Client: The glycine that ends the tail of thiamine biosynthesis protein ThiS, here from Verrucomicrobiota, has no side chain to grip. What does an antibody Fv need to bind a site that includes it?

Target: MIKITANGETFSIAEALPLPDFLAERGQAPERVIVERNGEALTQSETKAATLAQGDVLEIVRIVAGG

Starting Fv: VH: EVQLVQSGAEVKKPGSSVKVSCKASGGTGIVIDTSWVRQAPGQGLEWMGVILPLLEATDYAQKFQGRVTITADESTSTAYMELSSLRSEDTAVYYCARHYRISGDTIPIYWGQGTLVTVSS VL: NFMLTQPHSVSESPGKTVTISCTRSSGSIGSGGVQWYQQRPGSAPTTVIYRDNKRPSGVPDRFSGSIDSSSNSASLTISGLKTEDEADYYCQSGDDSNFRDVFGGGTKLTVL

Predicted complex (target, then binder):
Amino acid sequence: MIKITANGETFSIAEALPLPDFLAERGQAPERVIVERNGEALTQSETKAATLAQGDVLEIVRIVAGG
Amino acid sequence: EVQLVQSGAEVKKPGSSVKVSCKASGGTGIVIDTSWVRQAPGQGLEWMGVILPLLEATDYAQKFQGRVTITADESTSTAYMELSSLRSEDTAVYYCARHYRISGDTIPIYWGQGTLVTVSS
Amino acid sequence: NFMLTQPHSVSESPGKTVTISCTRSSGSIGSGGVQWYQQRPGSAPTTVIYRDNKRPSGVPDRFSGSIDSSSNSASLTISGLKTEDEADYYCQSGDDSNFRDVFGGGTKLTVL
């Protein structure tokens, strides 16, 4: 188990959990969110390919019409 | 503070194309999207399309599908809108509008000054 | 897709309150954020409300936005009406299912 933070909340998750799987557990899709990982904004392709690691800090922003 | 500066006015002949640029200065925060909106003389605002660089996505209004192409160059903080097969009805002021994430959940919308495109024979 | 319908024009006296409606034709008004733009003649639009009811920095608190699910509409309310509020006002919204936006037809506000 590893620990990460997403939007200020701590999660204990499986090692090497894919970022898309983490998003899906929260009802979110890579096509509809912008993810900042450790201060770096990811493209959709990078988000789909990312694997979570111990101590990752995520900021997840859902995109709606008009922001 | 963000400023969006658009390229200058253009006069085009029917059947040609126009490419309008929209450059951000003071570029802080994360660009969420850039939309293009036009306004014909005496008319309302008409949405044309959007690019979302981080989502690697574009979307266009059905009316402009096949005639409009929206692109972005992140290295220069510039977005472009190209409209082809111009007709007199395309005479309008063309605006860009951008959503930025600056901090937390704040996603303000900024508008460019507009670019007049006149299509006449 | 859907349309956003606004009254063609509204008018009210200085110091009074005006409300501009924005009614969505199909699908829920709440499925995307609603923005409101102010446009004075010869000028670019400026944002006065975003995400239903939020004001950008510099917009007076006499501008407010609201959603009414029962009438499937959004409203822009301007209290303490001033002559400088005379402008065209547009609502704009979209759907979560795509990135397409729709603008209302615009409302001319006259302050008399």
């Amino acid at each position: 188990m590893i620990k990460i933070t997403a939007n200020g909340e701590t999660f204990s998750i499986a090692e090497a959990l894919p970022l898309p799987d983490f998003l899906a557990e929260r009802g979110q899709a890579p096509e509809r969110v912008i993810v900042e990982r450790n201060g770096e904004a990811l493209t959709q392709s990078e988000t789909k390919a990312a694997t979570l690691a111990q101590g990752d800090v995520l900021e997840i922003v859902r995109i709606v019409a008009g922001g | 503070e963000v400023q969006l500066v658009q390229s200058g006015a253009e006069v085009k002949k029917p059947g040609s194309s126009v490419k309008v640029s929209c450059k951000a200065s003071g570029g802080t925060g994360i660009v969420i999207d850039t939309s293009w909106v036009r306004q014909a003389p005496g008319q309302g605002l008409e949405w044309m399309g959007v690019i979302l660089p981080l989502l690697e996505a574009t979307d266009y209004a059905q009316k402009f599908q096949g005639r409009v192409t929206i692109t972005a160059d992140e290295s220069t903080s510039t977005a472009y809108m190209e409209l082809s097969s111009l007709r007199s009805e395309d005479t309008a002021v063309y605006y860009c509008a951008r959503h930025y994430r600056i901090s937390g959940d704040t996603i303000p919308i900024y508008w460019g000054q507009g670019t007049l495109v006149t299509v006449s024979s | 897709n859907f349309m956003l319908t606004q009254p063609h024009s509204v008018s009210e006296s200085p110091g009074k309150t005006v409300t501009i409606s924005c009614t969505r034709s199909s699908g829920s008004i709440g499925s995307g954020g609603v923005q409101w733009y102010q446009q004075r003649p010869g000028s670019a639009p400026t944002t006065v409300i975003y995400r239903d009811n939020k004001r950008p920095s510099g917009v007076p608190d006499r501008f407010s936005g609201s959603i009414d699910s029962s009438s499937n509409s959004a409203s822009l309310t301007i209290s303490g009406l001033k002559t400088e509020d005379e402008a065209d006002y547009y609502c704009q919204s979209g759907d979560d299912s795509n990135f397409r936006d729709v603008f209302g037809g615009g409302t001319k506000l006259t302050v008399l």

Consultant: The structures and binding effects are all computed, not measured, and may be mistaken. H: and L: mark the antibody's heavy and light chains, target residues have no prefix, and numbering is sequential along each chain.

Client: The first round is L:Phe99Trp in CDR-L3, where the phenylalanine rests against Arg32. What happens?

Consultant: It is predicted to stabilize the complex and becomes the incumbent, the design that further mutations build on. Tryptophan keeps Arg32 and adds Ile63, Val64 and Ala65, so its larger ring probably helps hold the base of the tail.

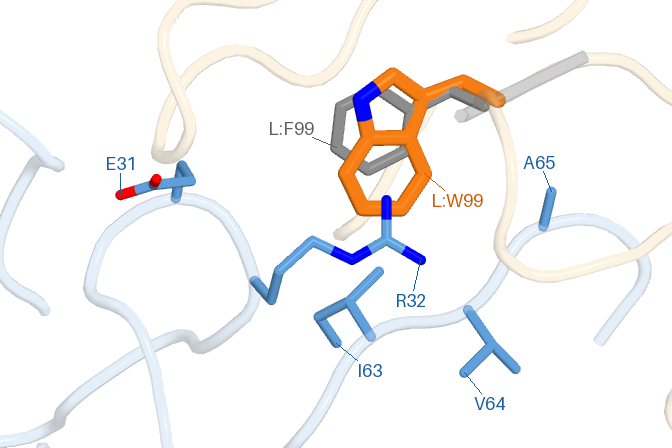
L:Phe99Trp near Arg32 and Ile63 to Ala65, with the old side chain gray, the new one orange and target residues blue. The close-ups each come from a single predicted structure, whose polar contacts are dashed; the text counts only contacts that most of the models share.

Client: Next is L:Asp96Pro. The aspartate has salt bridges to Arg32 and Arg62, and its backbone hydrogen-bonds to Arg32.

Consultant: That is a poorer predicted binder, so aspartate stays. Proline preserves the backbone bond but loses both salt bridges, suggesting that negative charge matters beside these arginines.

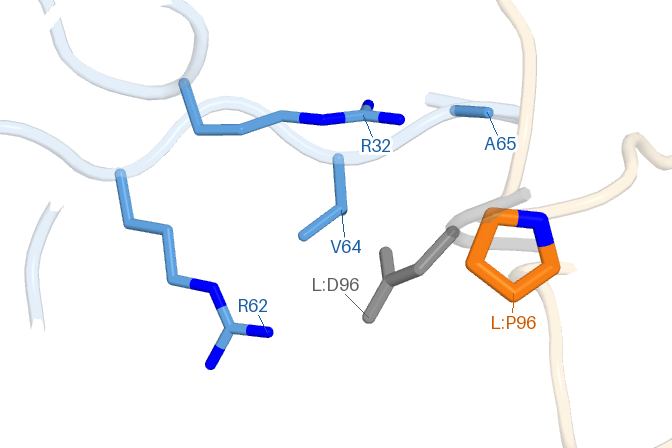
L:Asp96Pro beside Arg32 and Arg62.

Client: And H:Arg101Leu in CDR-H3? The arginine pairs with Glu36 in the starting model, but in the incumbent it only lies against Val61.

Consultant: It is expected to help and is kept. Leucine retains Val61, although H:Leu55 loses contact with Ile34. A nonpolar side chain plausibly suits the valine better than a charge that is costly to shield from water.

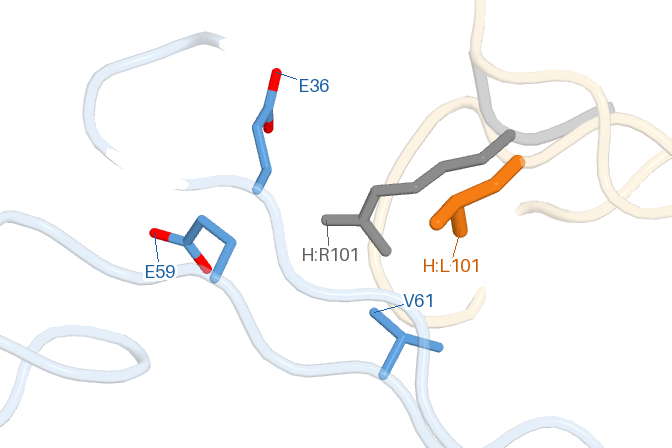
H:Arg101Leu with Glu36, Glu59 and Val61.

Client: What about L:Asp95Leu + L:Asp101Gly? The first aspartate grazes Ala65, and the second hydrogen-bonds to the Gly66 backbone.

Consultant: Predicted binding is about the same, and the incumbent stands. Leucine still only grazes Ala65, while glycine makes no lasting contact. The lost bond may be worth little, or the mutations may offset each other.

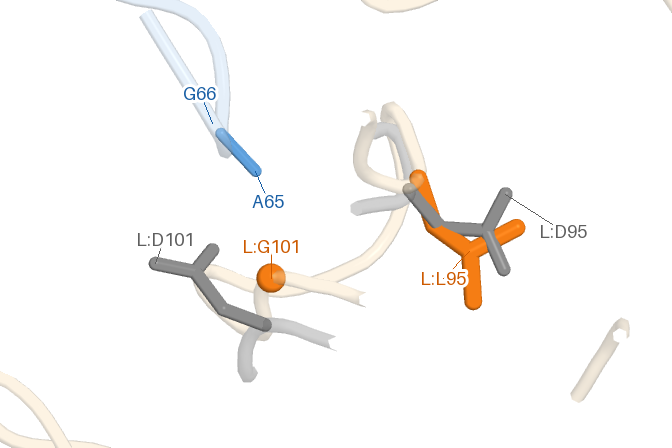
L:Asp95Leu + L:Asp101Gly near Ala65 and Gly66.

Client: Then H:Ala57Thr + L:Gly32Val. The alanine in CDR-H2 has no persistent contact, and the glycine in CDR-L1 just brushes Ala65.

Consultant: This is expected to be a stronger binder, and both carry forward. Threonine brushes Gln44, valine settles against Gly66, and H:Ile30 regains contact with Glu36. Valine may give the tail a surface to rest on, but neither mutation is tested alone.

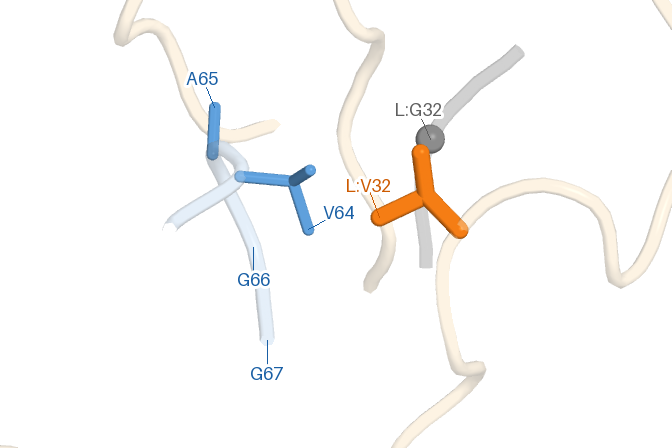
L:Gly32Val alongside Val64 to Gly67.

Client: How does L:Gln35Asn + L:Trp99Arg fare? The glutamine hydrogen-bonds to the Gly66 backbone, and the tryptophan spans Arg32 and Ile63 to Ala65.

Consultant: It is predicted to destabilize the complex severely and is dropped. Asparagine keeps the bond, but arginine trades the ring's packing for a hydrogen bond to the Glu31 backbone. CDR-H2 also loses contacts with Ala41, Thr43 and Gln44. The missing ring is a likely cause, though the shorter asparagine may contribute.

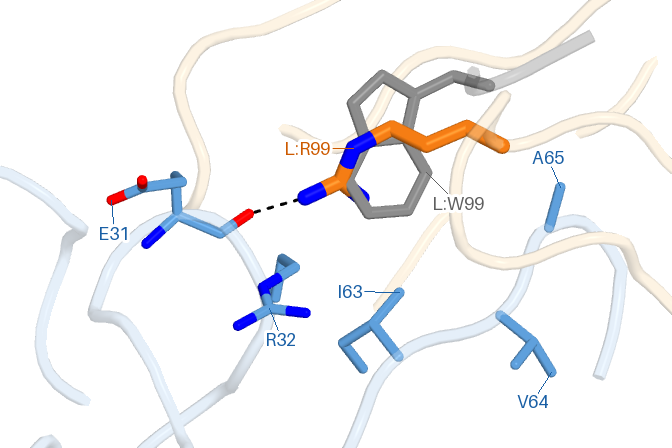
L:Trp99Arg among Glu31, Arg32 and Ile63 to Ala65.

Client: Consider H:Ile30Tyr + H:Glu56Lys. The isoleucine in CDR-H1 touches Glu36 and Ala41. The glutamate in CDR-H2 touches Thr43 and hydrogen-bonds to both backbone and side chain of Ser45.

Consultant: The pair is expected to hurt greatly, so neither stays. Tyrosine meets Glu40 and Ala41, lysine hardly reaches Ser45, and other binder residues lose packing on Ala41, Glu31 and Gly66. Lysine's charged amine cannot accept hydrogen bonds as glutamate does, which may explain part of the loss.

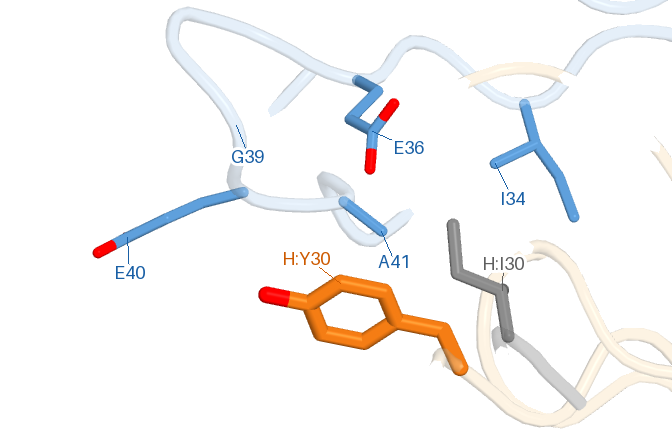
H:Ile30Tyr with Glu36, Glu40 and Ala41.

Client: What of L:Ser93Thr, where the serine skims Gly66?

Consultant: It is expected neither to help nor to hurt, and serine remains. Threonine has no consistent contact, so this position seems peripheral.

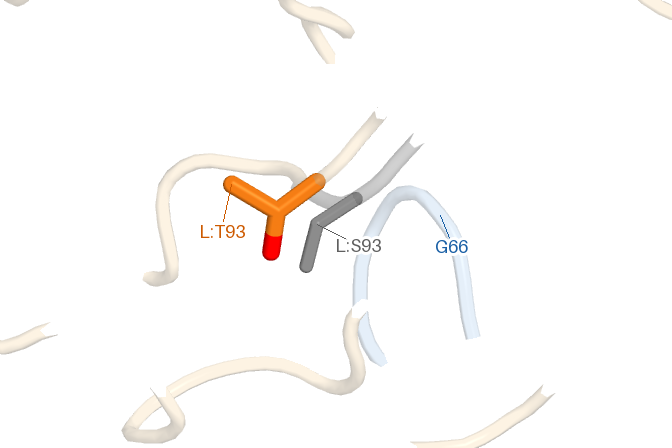
L:Ser93Thr near Gly66.

Client: In CDR-H3 comes H:His99Arg + H:Thr106Ile. The histidine now scarcely meets Gly67, and the threonine has no stable contact.

Consultant: This is a better predicted binder and the new incumbent. Arginine hydrogen-bonds to the Val64 backbone, while isoleucine joins H:Leu101 on Val61. A long donor reaching the backbone and extra nonpolar cover could each contribute, and this round cannot separate them.

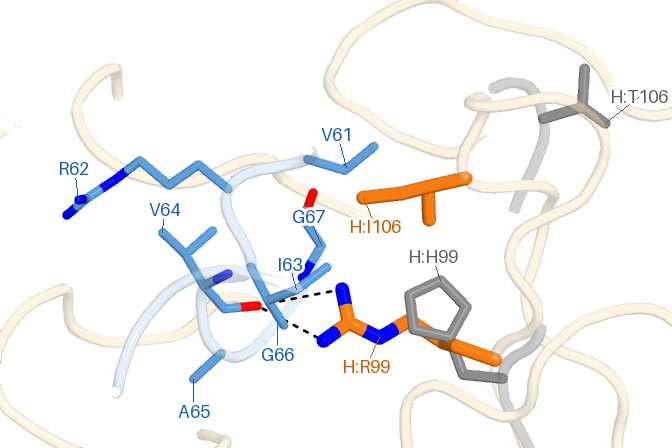
H:His99Arg + H:Thr106Ile along Val61 to Gly67.

Client: And L:Trp99Gln + L:Arg100Ser? The tryptophan still covers Arg32 and Ile63 to Ala65, while the arginine lightly touches Ala65.

Consultant: It is expected to be a weaker binder and is set aside. Both new residues merely brush Ala65, and L:Asp96 loses its Arg32 hydrogen bond and Arg62 salt bridge. New contacts from L:Val32 to Val64 and L:Gln92 to Gly66 apparently cannot compensate.

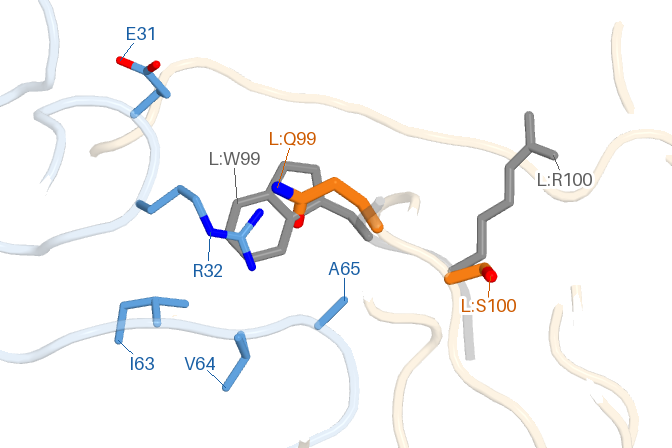
L:Trp99Gln + L:Arg100Ser near Arg32 and Ile63 to Ala65.

Client: What does H:Glu56Arg do? This is the glutamate that touches Thr43 and bonds to Ser45.

Consultant: It gives a far poorer predicted binder, so glutamate stays. Arginine only grazes Ser45, with the hydrogen bonds gone. Ser45 lies near the start of a helix, where exposed backbone NH groups tend to favor a negative acceptor. That reading also fits the lysine round.

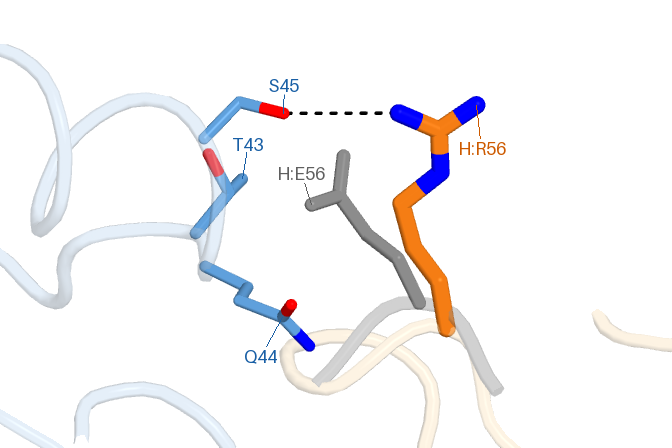
H:Glu56Arg beside Thr43, Gln44 and Ser45.

Client: Next is H:Leu54Phe + H:Arg99Pro. The leucine sits among Ile34, Ala41 and Thr43, with a backbone-to-backbone hydrogen bond to Gln44. The arginine bonds to Val64.

Consultant: The pair is predicted to destabilize the complex greatly and is discarded. No reliable binding arrangement emerges, so contacts cannot explain it. Phenylalanine might crowd its niche, and proline might distort CDR-H3 while removing a donor.

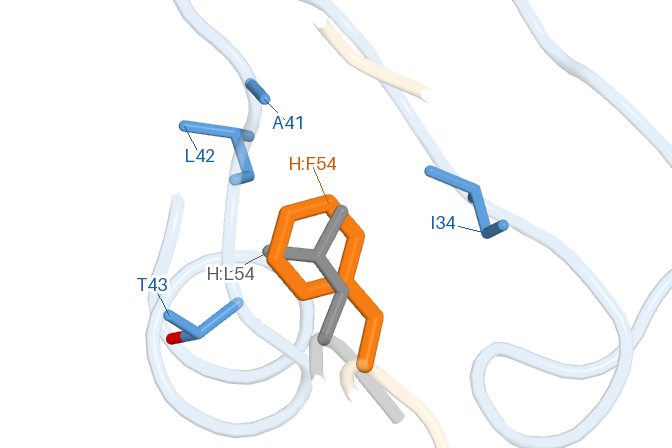
H:Leu54Phe with Ile34, Ala41 and Thr43.

Client: How about H:Leu54Trp + L:Val32Trp, replacing that same leucine and the valine against Gly66?

Consultant: This is expected to be a much weaker binder, and the incumbent holds. H:Trp54 keeps the Gln44 bond but leaves Ala41 and Thr43, spreading over Glu31 to Ile34 and Ile63. L:Trp32 moves to Val64, and H:Leu55 exchanges its Gln44 hydrogen bond for packing. Wider contact seems no substitute for fit, though either ring could be responsible.

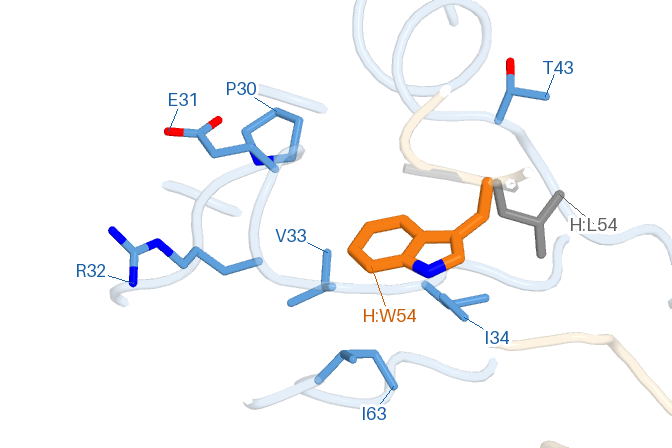
H:Leu54Trp near Glu31 to Ile34, Thr43 and Ile63.

Client: And L:Trp99Asp alone, replacing the ring on Arg32 and Ile63 to Ala65?

Consultant: It is expected to hurt and is not kept. Aspartate hardly reaches Ala65, and H:Leu101 loses Ile34, although L:Val32 gains Val64. With the arginine and glutamine variants, this suggests that the position needs broad packing more than polarity, even beside Arg32.

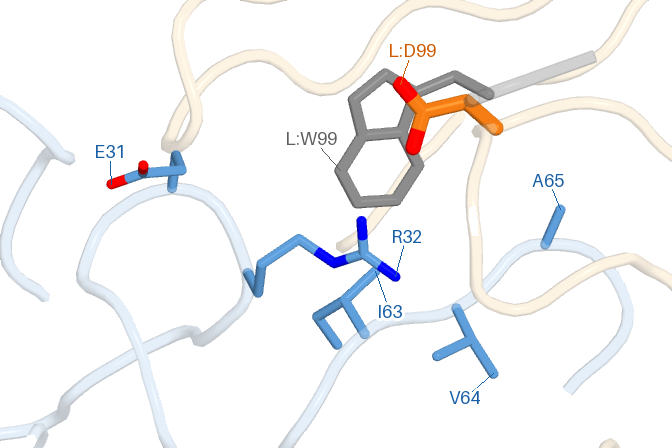
L:Trp99Asp with Arg32 and Ile63 to Ala65.

Client: Then H:Ile32Tyr + H:Gly104Ala. The isoleucine lies against Ile34 and Ile63, and the glycine skims Val61.

Consultant: That is a much poorer predicted binder, also dropped. Tyrosine keeps Ile63, loses Ile34 and hydrogen-bonds to the Val64 backbone, while alanine still skims Val61. H:Arg99 loses its own Val64 bond, H:Ile106 loses Val61 and H:Ile30 loses Glu36. The bulky tyrosine may be displacing its neighbors.

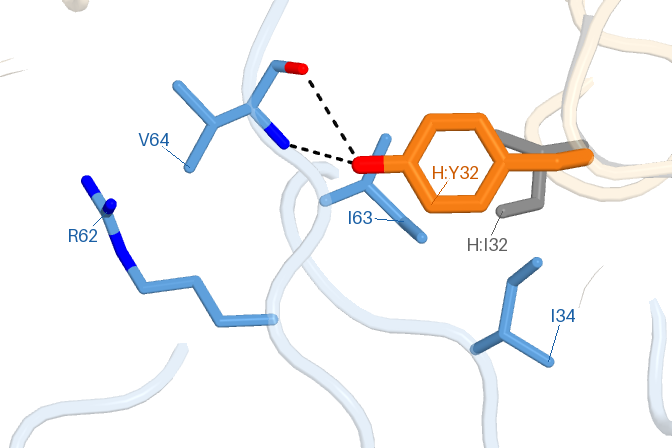
H:Ile32Tyr among Ile34, Ile63 and Val64.

Client: What about H:Gly104Met, at that same glycine by Val61?

Consultant: Predicted binding is essentially unchanged, so glycine stays. Methionine reaches Glu36, Glu59 and Val61, but H:Ile30 loses Glu36, perhaps an even trade. Room for methionine also points toward tyrosine as the previous round's problem.

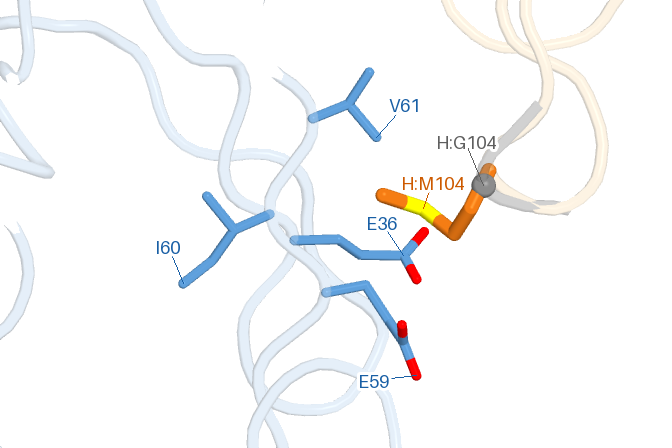
H:Gly104Met near Glu36, Glu59 and Val61.

Client: Which design comes out best overall?

Consultant: The one carrying H:Ala57Thr + H:His99Arg + H:Arg101Leu + H:Thr106Ile + L:Gly32Val + L:Phe99Trp. It is a far better predicted binder than the start, with a confidently modelled interface.

Final Fv: VH: EVQLVQSGAEVKKPGSSVKVSCKASGGTGIVIDTSWVRQAPGQGLEWMGVILPLLETTDYAQKFQGRVTITADESTSTAYMELSSLRSEDTAVYYCARRYLISGDIIPIYWGQGTLVTVSS VL: NFMLTQPHSVSESPGKTVTISCTRSSGSIGSVGVQWYQQRPGSAPTTVIYRDNKRPSGVPDRFSGSIDSSSNSASLTISGLKTEDEADYYCQSGDDSNWRDVFGGGTKLTVL

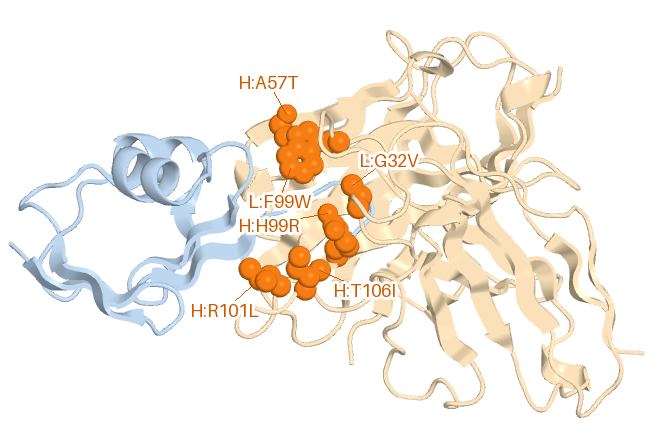
The final complex, with the target pale blue, the binder pale orange and side chains changed from the start as orange spheres.

Client: So what does this target want from a binder?

Consultant: The predictions favor a broad aromatic ring at L:Trp99 and aliphatic side chains over Ile34, Val61 and Ile63, supplied by H:Ile32, H:Leu54, H:Leu101 and H:Ile106. They favor acids at H:Glu56, facing Ser45, and L:Asp96, facing the arginines. Along the tail they favor a long donor at H:Arg99 and compact packing at L:Val32, although these two, like H:Ile106, arrive in paired mutations.

They disfavor positive charge in place of H:Glu56, proline in place of L:Asp96, and polar replacements for L:Trp99. Paired mutations also argue against bulky rings in place of H:Ile32 or H:Leu54.